# Edits to a nanobody directed at a MazF family toxin

The binder, a nanobody, covered a target surface made of a helix with exposed hydrophobic side chains and a largely polar rim of loops and strands. The target was a MazF family toxin from a Lactobacillaceae toxin-antitoxin system. All structures and binding effects described here were computed, not measured.

Target sequence: MKIENTDIVYAYVRFSDKSGGKSRPVLIFQMPGYPLIAYKITSRYDNKPDYLKRVFYEIKHWQEAGLRKKSWVDTAFKIDMNRLQIVSIFGQLHIEDVIGLRDFINQL

Starting binder sequence: QVQLQESGGGLVQPGGSLRLSCAASGDISSILFIGWYRQSPGKQRELVATISSSNYKYHVYSVKGRFTISRENAKNAWYLQMNSLKPEDTGVYYCHALDTRGRDSWGQGTQVTVSS

Numbering is sequential along each chain and follows no antibody scheme. Each candidate was made from the running best, and edited residues always belonged to the binder.

1. S53I replaced a CDR2 serine that grazed target Q92. With it applied, predicted binding was greatly reduced. No reliable pose emerged, so the cause was unclear, although a branched side chain may have been too bulky here.

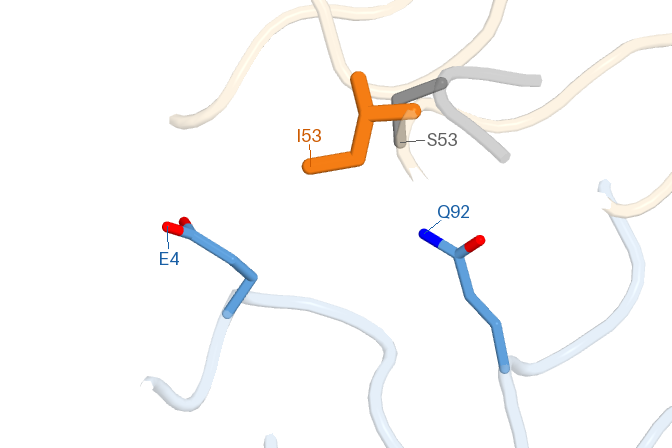
S53I near target E4 and Q92, with the old side chain gray, the new one orange and target residues blue. In every panel, a dashed line is a polar contact in that particular model; the discussion ignores those that don't recur across predictions.

2. S54L replaced a CDR2 serine hydrogen-bonded to target Q92. The variant was predicted to bind better and became the running best. Leucine lay against Q92, suggesting that packing could stand in for the polar contact.

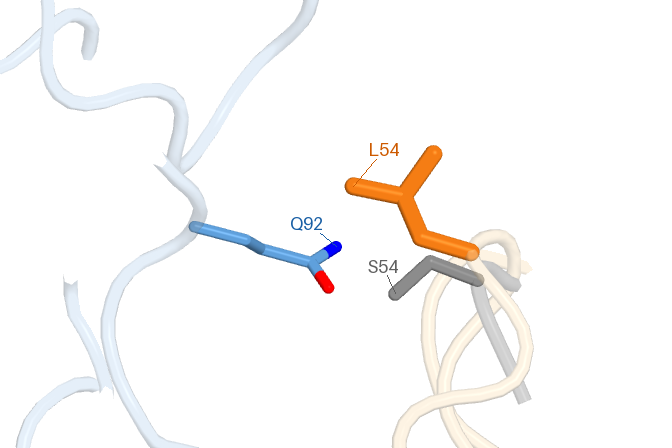
S54L beside target Q92.

3. Y56N changed a CDR2 tyrosine that had initially rested on target E64 and H94 but now lacked a steady partner. The edit was a computed improvement for binding and was kept. Asparagine only brushed target Q92, so the contacts did not explain the gain.

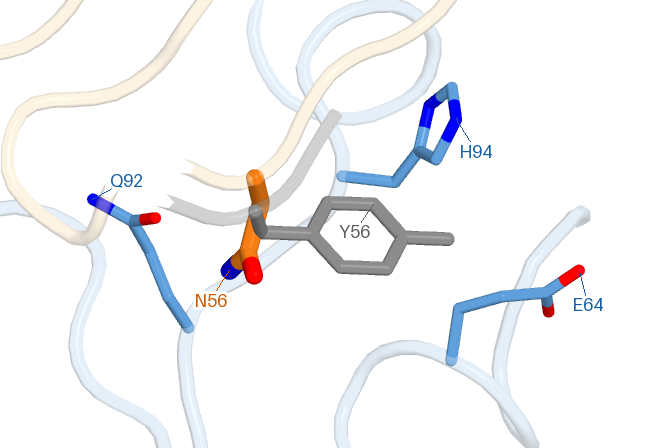
Y56N with target E64, Q92 and H94.

4. Y58W enlarged a CDR2 tyrosine that packed against target H94 and E96 and hydrogen-bonded to E96. With this edit, binding was expected to be much weaker. Tryptophan met target H61, E64 and H94, while binder L54 left target Q92. Losing the E96 contacts probably contributed.

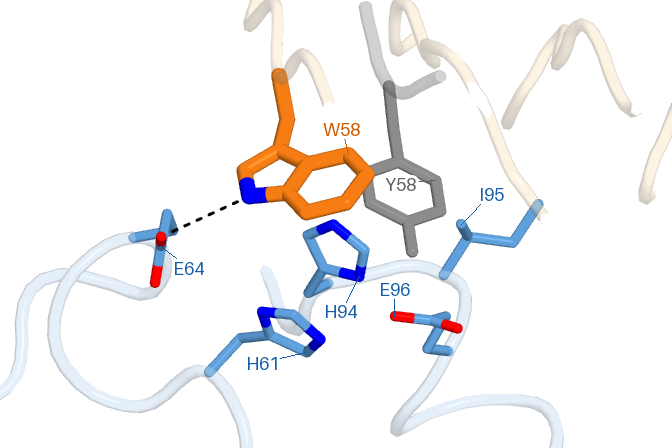
Y58W among target H61, E64, H94, I95 and E96.

5. Y58S, D99Y and R101W altered that tyrosine and two CDR3 residues: D99 grazed target N5, and R101 rested on target Q30. The variant was predicted to be far less able to bind. S58 hydrogen-bonded to target H94 but lost E96, and both new aromatics made only glancing contact. Lost packing was a plausible cause, though no edit was isolated.

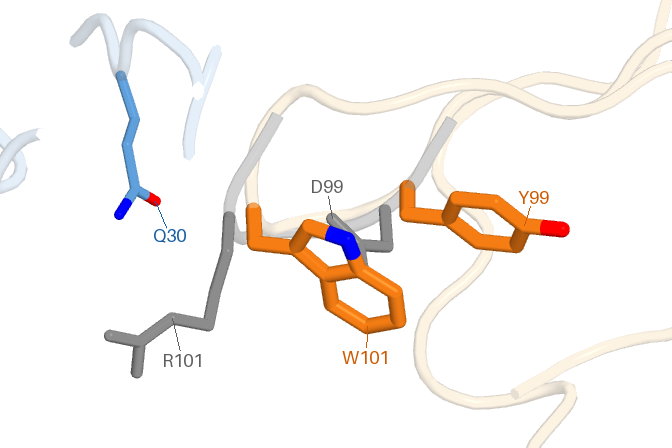
R101W and D99Y with target Q30.

6. L32M, Y58R and D104Y replaced residues that respectively touched target N5, engaged target H94 and E96, and formed a salt bridge with target R102. Together they were a large setback for predicted binding. No dependable pose was found; removing an acid near R102 and adding a positive charge may both have mattered.

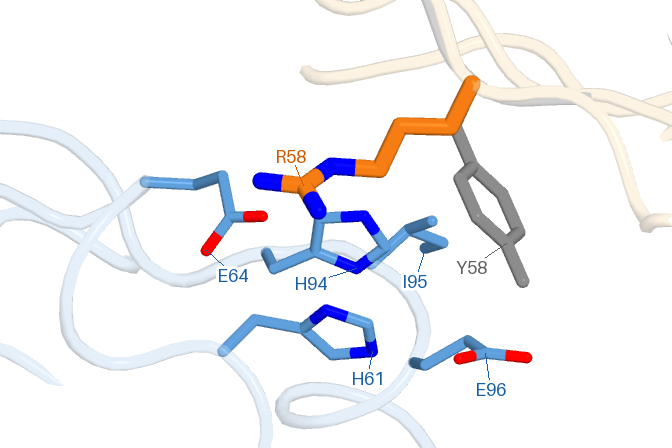
Y58R laid onto the earlier design's pose, near target H61, E64, H94, I95 and E96.

7. D104E lengthened the CDR3 acid paired with target R102. With it applied, modelled binding fell sharply. The binder could not be placed with confidence, suggesting that conserving the charge was insufficient in this background.

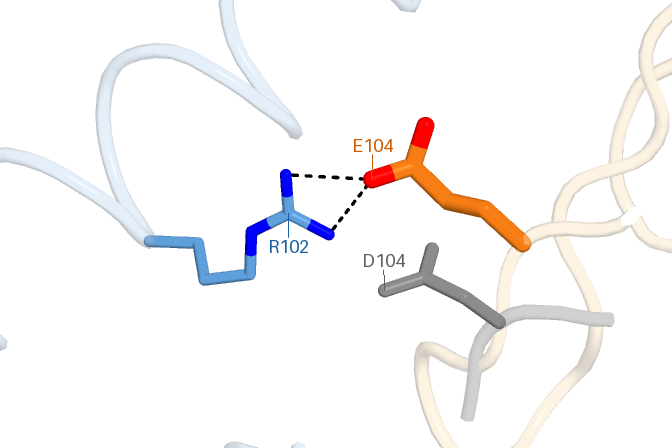
D104E beside target R102.

8. D99T replaced the aspartate that lightly touched target N5. The variant was expected to bind far less well. Threonine touched N5 just as lightly, leaving the loss unexplained by contacts.

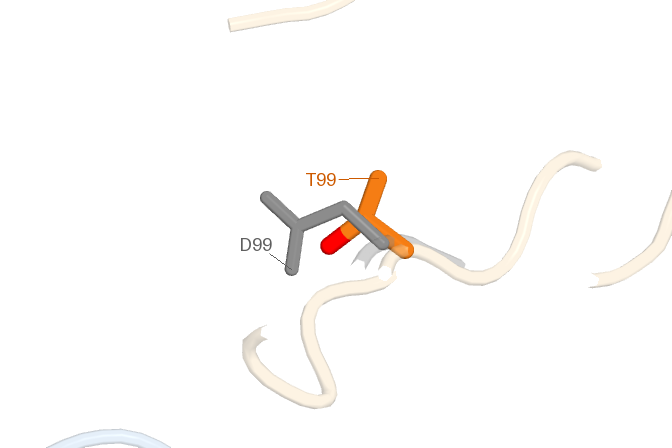
D99T, with no target residue close enough to draw.

9. I34L, L54S, K57I and G102L came together. Binder I34 and K57 had no steady contacts, L54 lay on target Q92, and G102 skimmed target N5, Q30, P32 and R102. The set improved predicted binding and became the running best. L102 packed against target F29, Q30 and V98, and its backbone hydrogen-bonded to target R102. Binder S53 and S54 formed hydrogen bonds to target E4, as did N56 to target Q92, while Y58 lost target E96. Covering a hydrophobic patch plausibly helped, but credit belonged to the whole set.

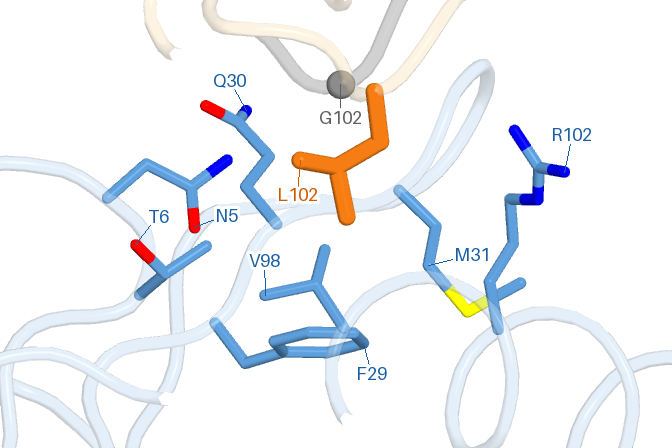
G102L near target F29, Q30, V98 and R102.

10. L32N, F33Y, T50Y and Y58T spanned CDR1 and CDR2. L32 had contacted target E4 and N5; F33, target Q92, I95 and V98; T50, target I95; and Y58, target H94. Predicted binding was roughly maintained, and the edits were not kept. Y33 retained its packing and hydrogen-bonded to target T6 and the L93 backbone, while Y50 and T58 kept their partners. Looser contact at N32 and loss of binder N56's hydrogen bond may have offset the gains.

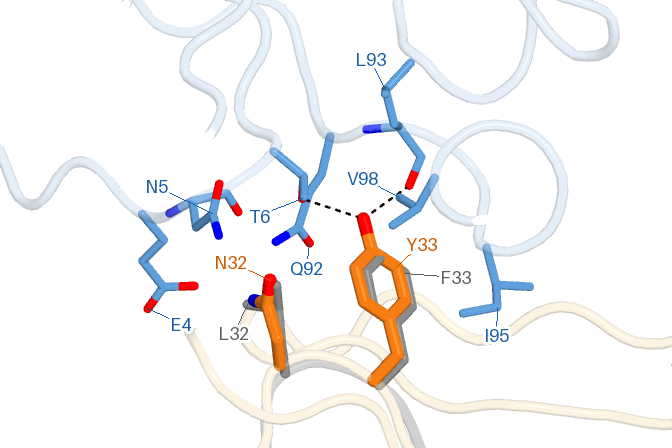
F33Y and L32N near target N5, T6, Q92, L93, I95 and V98.

11. N55G, D99T and R101Q changed two residues without steady contacts and the arginine on target Q30. The variant was predicted to bind about equally well and was not adopted. Q101 merely skimmed target P32 and G33, but binder Y58, L98 and L102 gained packing, perhaps in compensation.

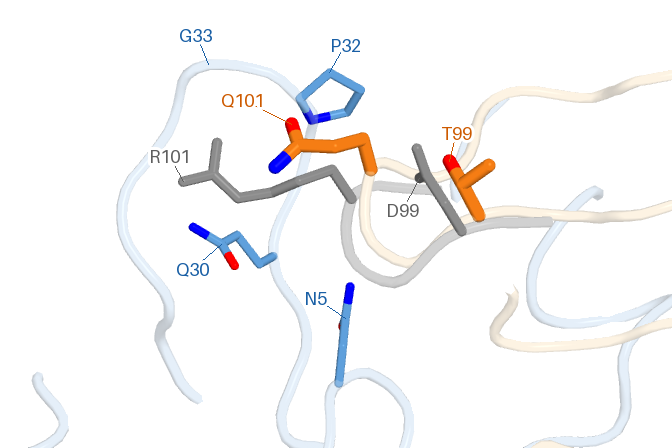
R101Q and D99T with target N5, Q30, P32 and G33.

12. L32N, N56H, T100Y and R101S replaced residues that respectively rested on target E4 and N5, hydrogen-bonded to target Q92, made a backbone hydrogen bond to target N5, and contacted target Q30. The combination was a major setback for computed binding. N32 hydrogen-bonded to target T6 and Q92, and Y100 lay against target E4. However, binder S53 and S54 lost their E4 bonds and L102 left target V98, which may have outweighed those additions.

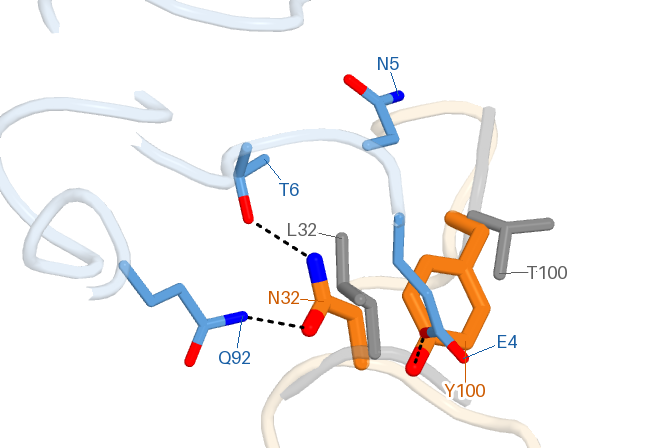
L32N and T100Y with target E4, N5, T6 and Q92.

13. F33W, Y58S and L102Q altered the phenylalanine on target Q92, I95 and V98, the tyrosine on target H94, and the leucine on target F29, Q30 and V98. With these applied, expected binding was greatly reduced. No credible pose resulted. Polar glutamine may have suited the hydrophobic patch poorly, but the other edits could also have been responsible.

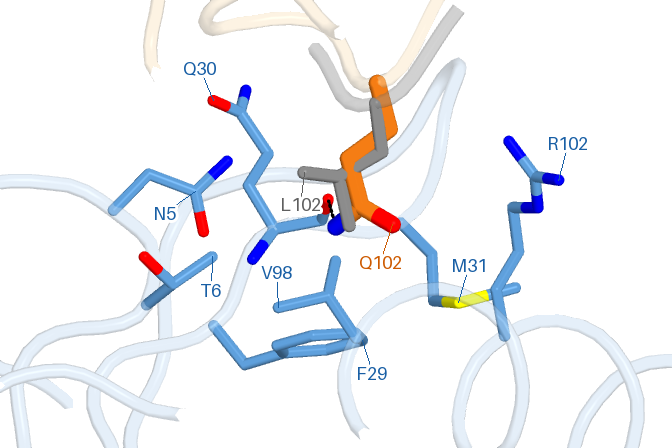
L102Q near target F29, Q30, V98 and R102.

14. T50L, T100Q and R101Y changed residues contacting target I95, N5 and Q30, respectively. The variant was predicted to be much less able to bind. All three kept their partners, but binder L47, N56 and Y58 lost contacts with target E96, Q92 and H94, respectively, suggesting an indirect disturbance.

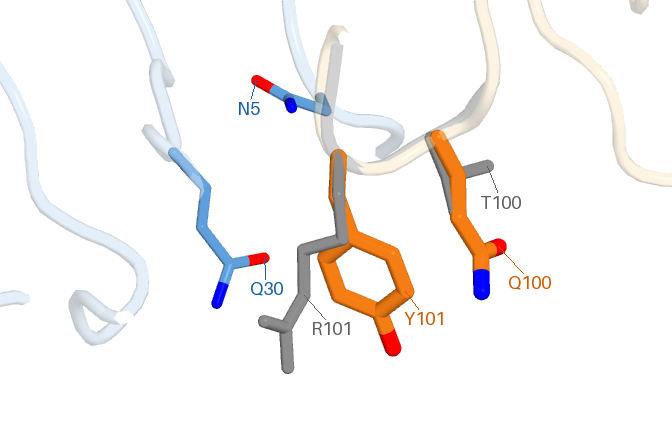
R101Y and T100Q with target N5 and Q30.

15. Y58W was tried again, with the tyrosine now resting only on target H94. It was a neutral change for modelled binding and was not retained. Tryptophan again reached target H61, E64 and H94. Unlike in candidate 4, there was no E96 hydrogen bond to lose, which may explain the difference.

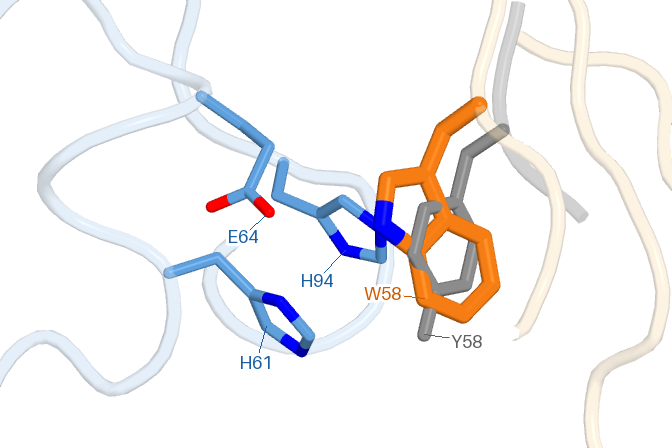
Y58W with target H61, E64 and H94.

16. S53A, Y58W and D104E changed the serine bonded to target E4, the tyrosine on target H94 and the aspartate paired with target R102. With these applied, predicted binding was enhanced, giving a new running best. A53 had no steady contact, W58 covered target E64 and H94, and E104 kept the salt bridge. Binder L98 gained target I95 and I99, L102 exchanged target V98 for P32, and L32 and T100 lost their hold on target N5. Closer packing along the helix may have helped, although no single edit could be credited.

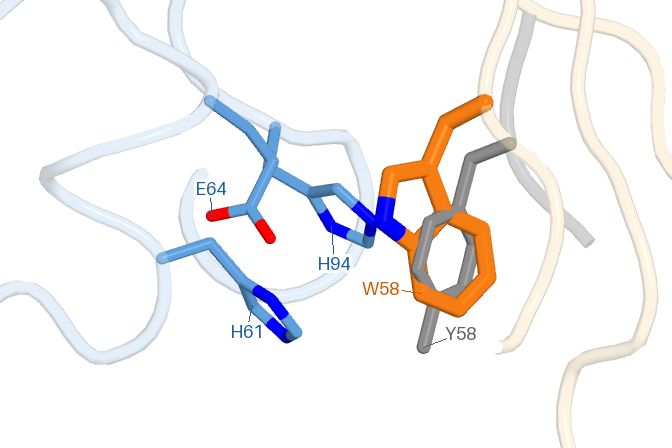
Y58W beside target H61, E64 and H94.

17. L32I, F33W, S52V and L98M involved all three CDRs. L32 had grazed target N5 and T6, S52 had hydrogen-bonded to target Q92, and F33 and L98 had shared target I95 and V98. The set was a large setback for predicted binding. I32 remained peripheral and M98 kept its partners, but W33 lost V98 and V52 could not make the hydrogen bond. Either loss may have contributed.

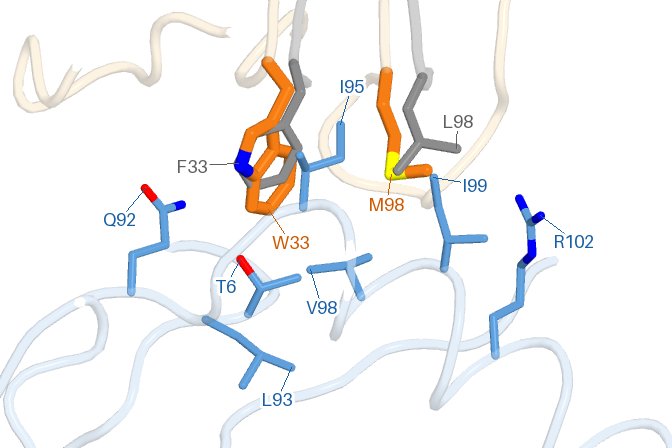
F33W and L98M near target Q92, L93, I95, V98 and I99.

Candidate 16 was the overall best, with predicted binding far better than that of the start. It carried I34L, S53A, Y56N, K57I, Y58W, G102L and D104E, and its interface was modelled with confidence.

Final binder sequence: QVQLQESGGGLVQPGGSLRLSCAASGDISSILFLGWYRQSPGKQRELVATISASNNIWHVYSVKGRFTISRENAKNAWYLQMNSLKPEDTGVYYCHALDTRLRESWGQGTQVTVSS

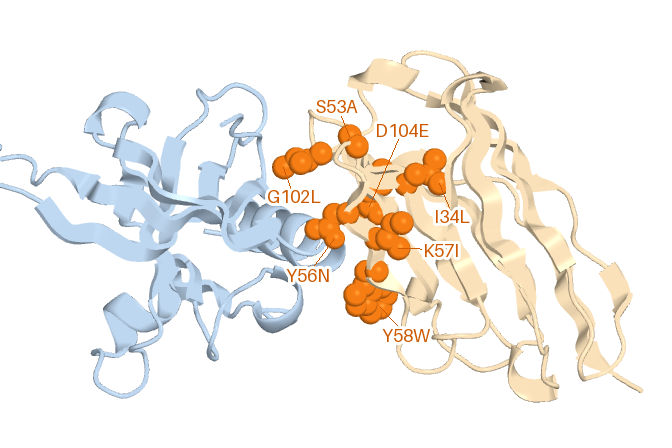
The final complex, with the target pale blue, the binder pale orange and side chains differing from the start as orange spheres.

The predictions favored hydrophobic cover for target I95, V98 and I99, supplied by binder F33, L98 and T50, together with a leucine at binder position 102 against target F29 and P32. Around this core, they favored small hydrogen-bonding residues at binder 52 and 54 for target Q92 and E4, an aromatic at 58 for target E64 and H94, and an acid at 104 for target R102. Framework L47 added packing against target E96.

They disfavored isoleucine at binder 53, replacing Y58 while it hydrogen-bonded to target E96, and combinations containing tryptophan at 33 or glutamine at 102. Background mattered: Y58W, D99T and D104E each sharply reduced predicted binding alone, yet later appeared in neutral or improved candidates.